# Designing a minibinder against a DUF4145 domain protein

The target is a DUF4145 domain-containing protein from Atribacter laminatus, and the sequence used may be one domain of it.

Target sequence: MYAVKTKRENKEIFGFVNLPNWLKKRYREVYVSYHSDLYNSCCIMCRVVLEVALKEVDKKLTGRNYINSNKSLMELINGCGRFLKHKERDAMLTIYMNGNLSAHSEILPGRQEATDSFRALDILLKGILSLKVVSIQWFTEI

Starting binder, 73 residues: SEMEGLKKLIIIVLGGRRRELKSSKKRYGPKTQELIAEVEELLRKVARSNDYQKILQYGFEALAIMRKIEANE

In silico complex, binder last:
Amino acid sequence: MYAVKTKRENKEIFGFVNLPNWLKKRYREVYVSYHSDLYNSCCIMCRVVLEVALKEVDKKLTGRNYINSNKSLMELINGCGRFLKHKERDAMLTIYMNGNLSAHSEILPGRQEATDSFRALDILLKGILSLKVVSIQWFTEI
Amino acid sequence: SEMEGLKKLIIIVLGGRRRELKSSKKRYGPKTQELIAEVEELLRKVARSNDYQKILQYGFEALAIMRKIEANE
Repeated sequence: MYAVKTKRENKEIFGFVNLPNWLKKRYREVYVSYHSDLYNSCCIMCRVVLEVALKEVDKKLTGRNYINSNKSLMELINGCGRFLKHKERDAMLTIYMNGNLSAHSEILPGRQEATDSFRALDILLKGILSLKVVSIQWFTEI
Repeated sequence: SEMEGLKKLIIIVLGGRRRELKSSKKRYGPKTQELIAEVEELLRKVARSNDYQKILQYGFEALAIMRKIEANE
């Protein structure tokens, strides 16, 4: 489970080659933290990527280009979730709840929580990039 | 507050999915109908709870049941 795992994981990273660099850089931090057994950090970074991605979706939906958005992550999930399928909405909830474990409970996320959040993040980003409104504008901004 | 925000998010996400399932013209078997009822009870527990860790527990339980319902579709 060594070289073959590395090839597969590199292919998954390259599957997001069309993402803006700032999203790719944060996504890579999720990947690195997960594979360094830093599971709490992985869950936190999944929540960071979630928020950054939803802020971009919100900009495209509203036409607003604010430097300082005041929307909470929950407002972003609620507003953006209307355009996503239930699988993506469940993924957002998973990432949100796992990211809250370390901040608001005595329980630190472990490997299971990090795995669930990372898989949820892949589902979510695939869903977001499939939105006609978002996917077209993602490519034109590159 | 963070607790009230978490309650609201769980209820909006999973309550919306529950309403979509119940408004569907599909006829669900008794097992799926029971799972939907379990989600509704868990969402009621979320709404009534003042314990952040219990709210997280109920939310994770409801999410797991929703995944089970989806796998049966």

The site is mostly helical. Target M74, I77, L93, Y96 and M97 form a hydrophobic patch, bordered by H86, R89 and D90 on one side and N100 and H104 on the other. The binder meets it with helices 1 and 3.

All structures and effects here are computed rather than measured. Each variant is compared with the reference, the best design so far, beginning with the starting binder.

## Y to A at position 52

Taken on its own, this change appears neutral for predicted binding. Binder Y52, in helix 3, hydrogen-bonds to target N100 and packs against H104. Alanine loses the bond but still touches H104, so the bond seems dispensable.

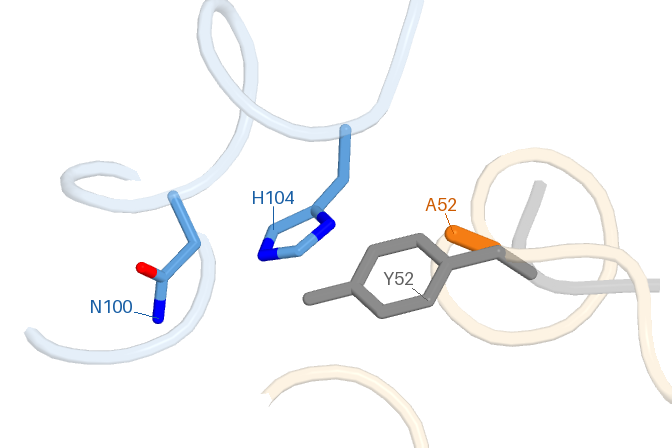
Y to A at binder position 52 near target N100 and H104, with the old side chain gray, the new one orange and target residues blue. These views use one predicted model apiece and draw its polar contacts as dashes; only those that persist from model to model count as bonds in the text.

## K to E at position 31

Introducing glutamate leaves predicted affinity about the same. This helix 2 position makes no steady target contact with either charge, which probably explains the indifference.

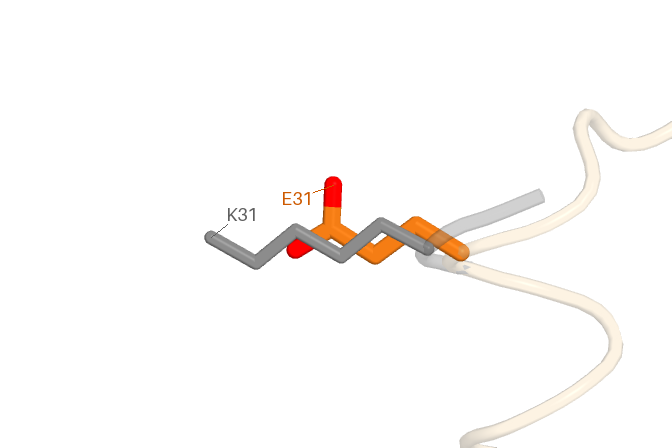
K to E at binder position 31, with no target residue close enough to draw.

## L to Y at position 6, E to K at position 70

The predicted verdict on this pair is strongly unfavorable. Binder L6, in helix 1, packs against target Y96, while E70, in helix 3, sits near the like-charged D90. Lysine might be expected to suit that neighbor, but the variant cannot be placed confidently on the target, and neither change can be singled out.

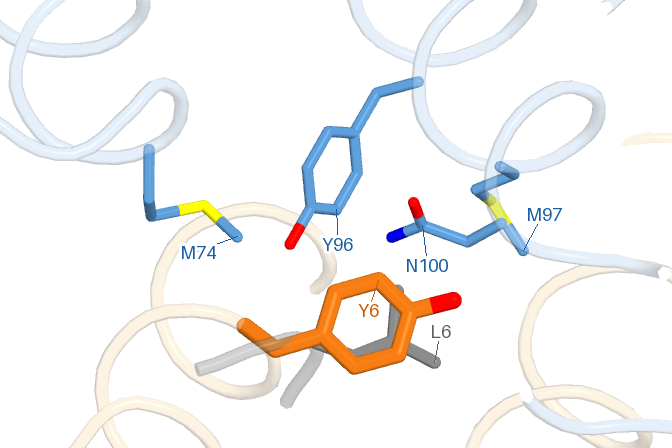
L to Y at binder position 6, with target M74, Y96, M97 and N100.

## L to F at position 6, E to D at position 70

Together these have little effect on modelled binding. Binder F6 keeps the contact with target Y96 and also reaches M97, so an aromatic ring can fit here. D70 retains the negative charge near target D90.

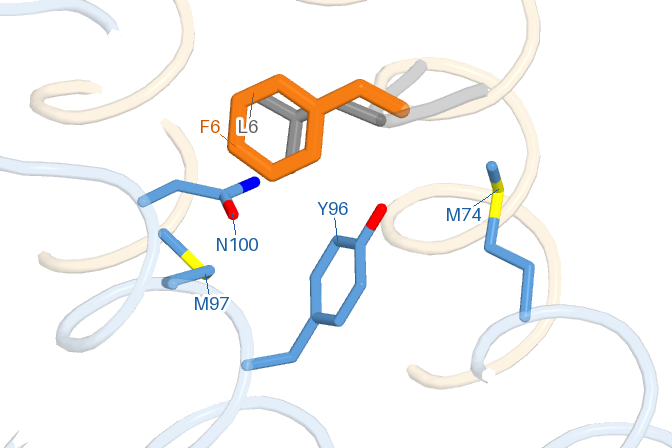
L to F at binder position 6, with target M74, Y96, M97 and N100.

## L to I at position 6, L to H at position 14

Predicted affinity falls sharply, and no reliable pose emerges. In the reference, binder L6 rests on target Y96 and L14 on L93. Isoleucine branches close to the helix backbone, and histidine brings polarity to a hydrophobic contact. Either could be responsible.

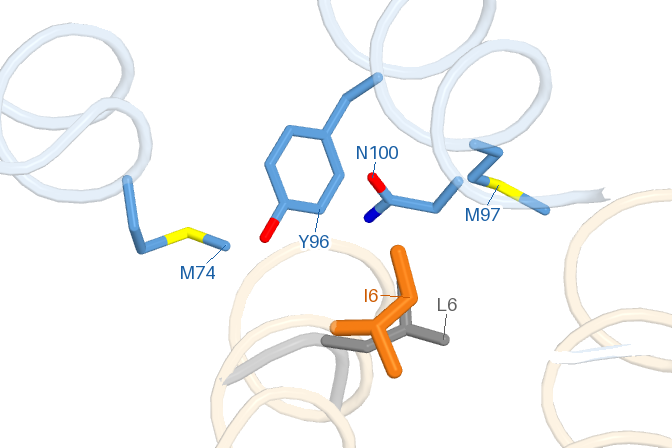
L to I at binder position 6, with target M74, Y96, M97 and N100.

## V to A at position 13

By itself, alanine appears neutral for predicted binding. Binder V13 touches target R89 and L93, whereas A13 keeps only L93. Binder L9 also loses target Y96, and F60 loses N98. New hydrogen bonds may compensate, running from binder E2, the G5 backbone and Y52 to target S72, N78 and Y96, respectively.

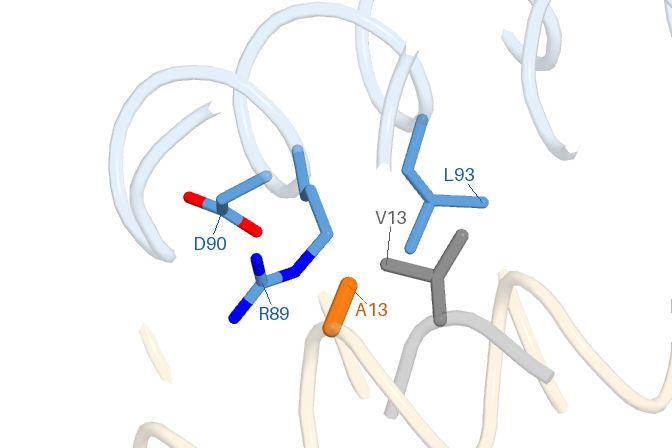
V to A at binder position 13, with target R89, D90 and L93.

## E to L at position 2

Introducing leucine lowers predicted affinity. Binder E2, at the start of helix 1, lies against target H104, but the variant's placement is uncertain. A hydrophobic side chain may suit this polar edge poorly, though no contacts are available to confirm it.

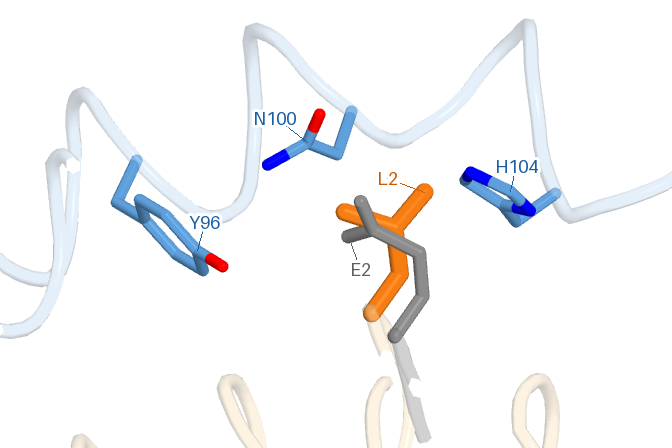
E to L at binder position 2, with target Y96, N100 and H104.

## E to Q at position 2, L to M at position 6

The computed verdict is neutral. Binder Q2 stays against target H104 and adds a hydrogen bond to it, while the flexible M6 extends from Y96 to M97. These extra contacts bring no clear benefit, so the starting binder remains the reference.

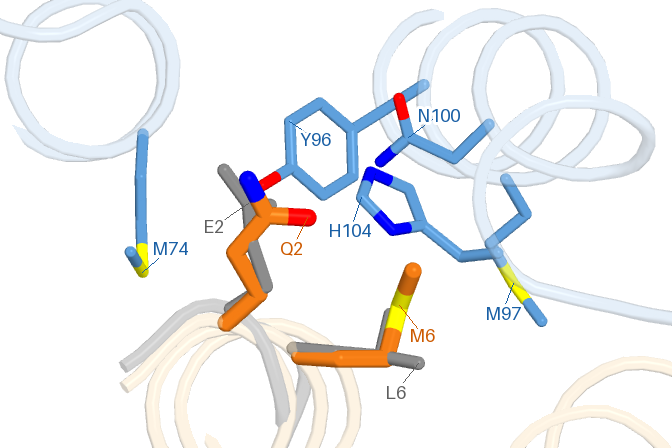
E to Q at binder position 2 and L to M at position 6, with target M74, Y96, M97, N100 and H104.

## R to T at position 17, G to I at position 59

This pair is strongly unfavorable in the prediction, with no dependable pose. Binder R17 packs against and hydrogen-bonds to target H86, and G59, in helix 3, only grazes M97. Threonine may be too short to reach, or isoleucine may crowd the space glycine leaves open.

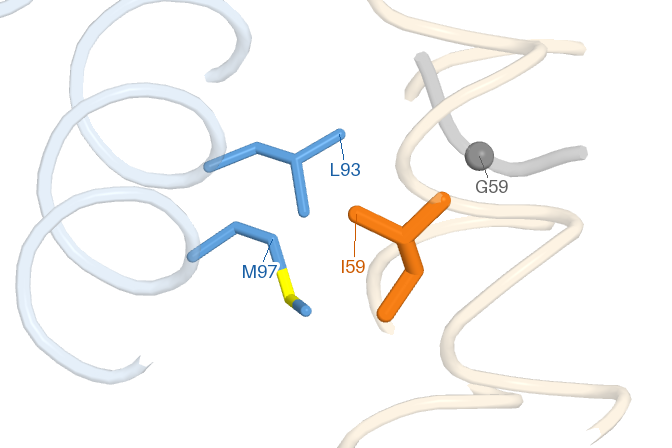
G to I at binder position 59, with target L93 and M97.

## Y to F at position 52, E to A at position 70

Modelled binding hardly moves. Binder F52 keeps its ring against target H104 without the bond to N100, echoing the alanine variant. A70 removes the like charge near target D90 and makes no steady contact, suggesting that the repulsion costs little.

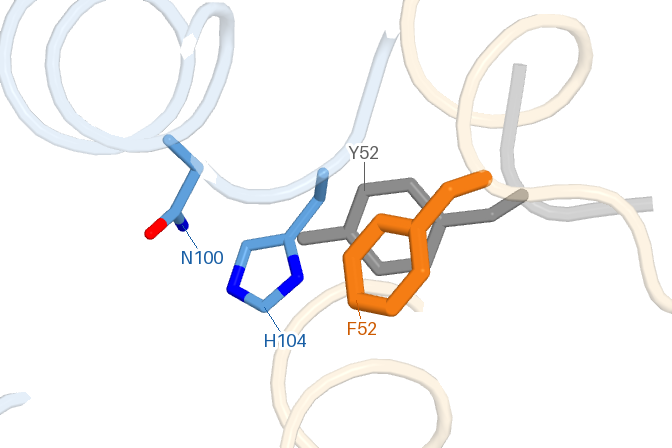
Y to F at binder position 52, with target N100 and H104.

## I to W at position 12, L to M at position 56

Predicted affinity rises, and this variant becomes the reference. Binder I12 only brushes target N78, whereas W12 packs against G81 and R89. Glycine leaves room on the target helix for a broad ring, and arginine makes a good partner for an aromatic face. Binder M56 touches target M97, as leucine does. The new contacts point to tryptophan, but the two changes are not tested separately.

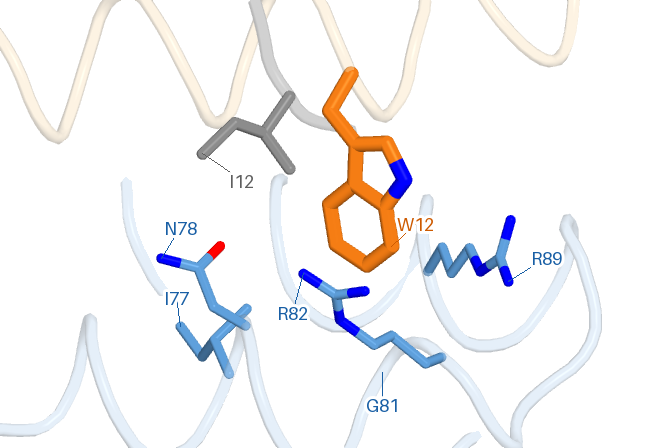
I to W at binder position 12, with target I77, N78, G81, R82 and R89.

## G to Q at position 5, I to V at position 10

The predicted verdict is neutral, and neither change is kept. Binder Q5 rests on target M74, which glycine scarcely reaches. The smaller V10 contacts target L93 in place of M97, and binder L63 picks up D90. The packing seems to shift without improving.

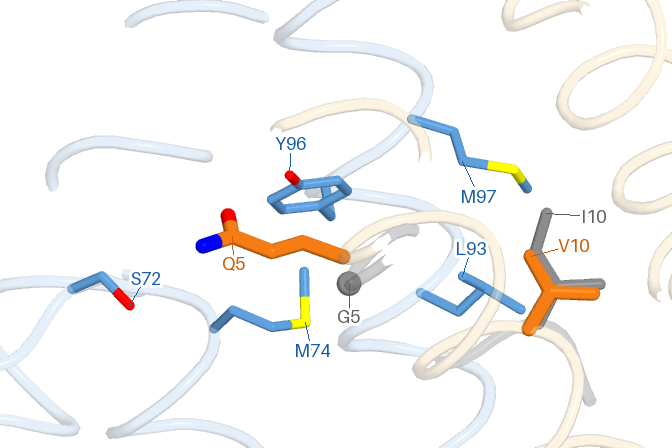
G to Q at binder position 5 and I to V at position 10, with target S72, M74, L93, Y96 and M97.

## E to G at position 2

Removing this side chain has little computed effect. In the current reference, binder E2 hydrogen-bonds to target H104, while glycine makes no steady contact. The earlier leucine penalty therefore probably reflects something leucine adds, rather than the loss of glutamate.

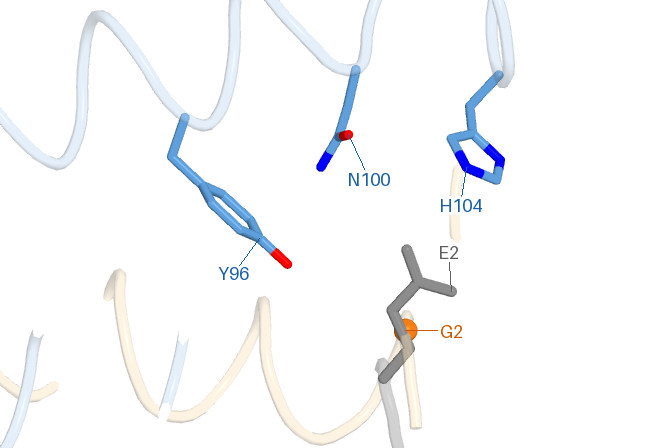
E to G at binder position 2, with target Y96, N100 and H104.

## I to F at position 10

On its own, phenylalanine is predicted to disfavor binding strongly, and the pose becomes unreliable. Binder I10 sits against target M97 in the hydrophobic patch. Since valine is tolerated in an earlier pair, the likely problem is a rigid ring too large for the space.

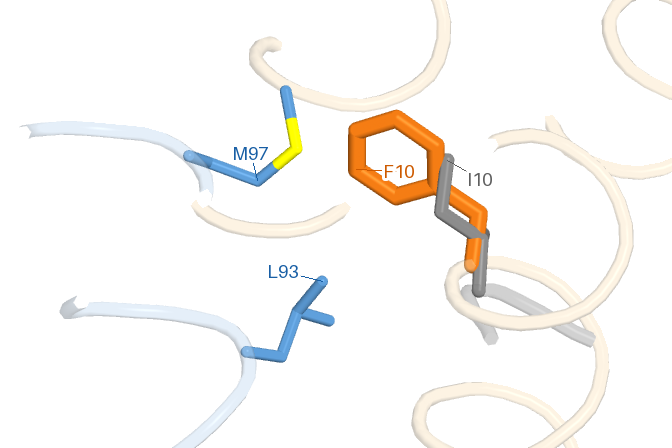
I to F at binder position 10, with target L93 and M97.

## G to D at position 16, E to N at position 70

These changes increase predicted affinity, and both pass into the reference. Binder G16 has little contact with target H86, but D16 packs against it and forms a salt bridge with R89. N70 removes the like charge beside target D90, and binder W12 now also reaches N78. Given the neutral pair containing A70, the salt bridge is the likelier source of the gain, though it is not isolated.

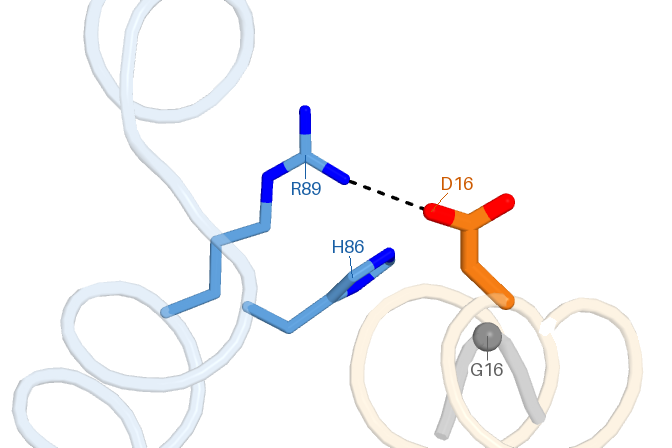
G to D at binder position 16, with target H86 and R89.

## R to H at position 17

The predicted verdict is strongly favorable, and histidine is kept. In the reference, binder R17 only packs against target H86. H17 retains that contact and also packs against and hydrogen-bonds to D90. Its compact polar ring seems to fit both neighbors better than the long arginine, and it may also ease repulsion from target R89. A hydrogen bond from binder R67 to target T94 is lost along the way.

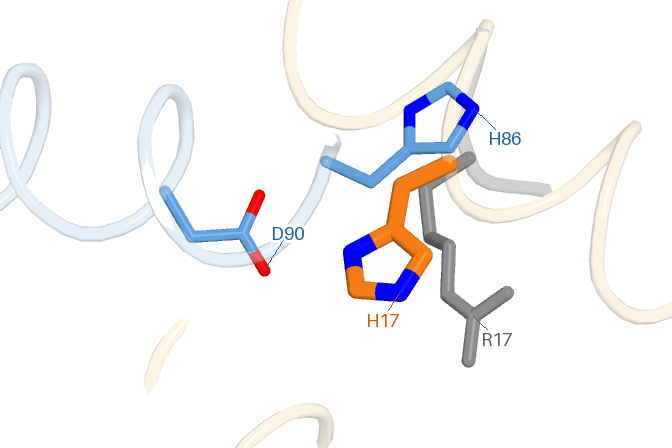
R to H at binder position 17, with target H86 and D90.

## The final design

The best design carries W12, D16, H17, M56 and N70. Its modelled interface is confident, and its predicted binding is far better than that of the starting binder.

Final sequence: SEMEGLKKLIIWVLGDHRRELKSSKKRYGPKTQELIAEVEELLRKVARSNDYQKIMQYGFEALAIMRKINANE

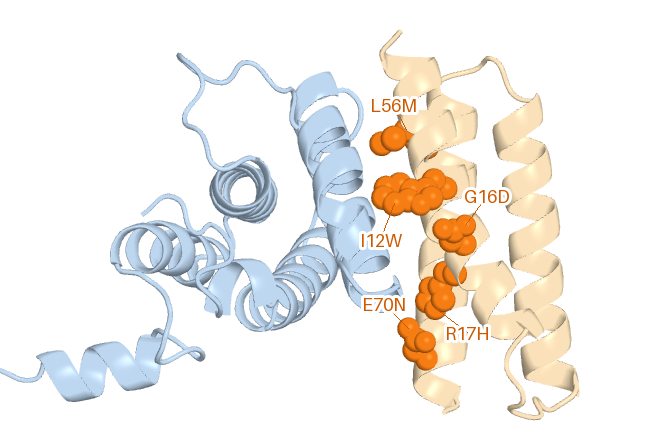
The final complex, with the target pale blue, the binder pale orange and side chains that differ from the start as orange spheres.

## What this target wants

The predictions favor a hydrophobic center. Binder L6, L9, I10, V13 and L14 cover target M74, I77, L93 and Y96 and reach M97, while M56, F60 and L63 pack around L93, M97 and L101. Position 6 accepts leucine, phenylalanine or methionine, and position 10 seems to need a modest aliphatic side chain.

The predicted gains cluster around target G81, H86, R89 and D90. The best-supported choice is histidine at binder position 17, alongside a broad aromatic at 12 and an acid at 16, each of which arrives with a second change. Binder position 31 is tolerant, and the hydrogen bonds from positions 2 and 52 appear optional.

The predictions argue against phenylalanine at binder position 10 and leucine at position 2. They also disfavor Y6 with K70, I6 with H14, and T17 with I59, although the responsible member of each pair remains unknown.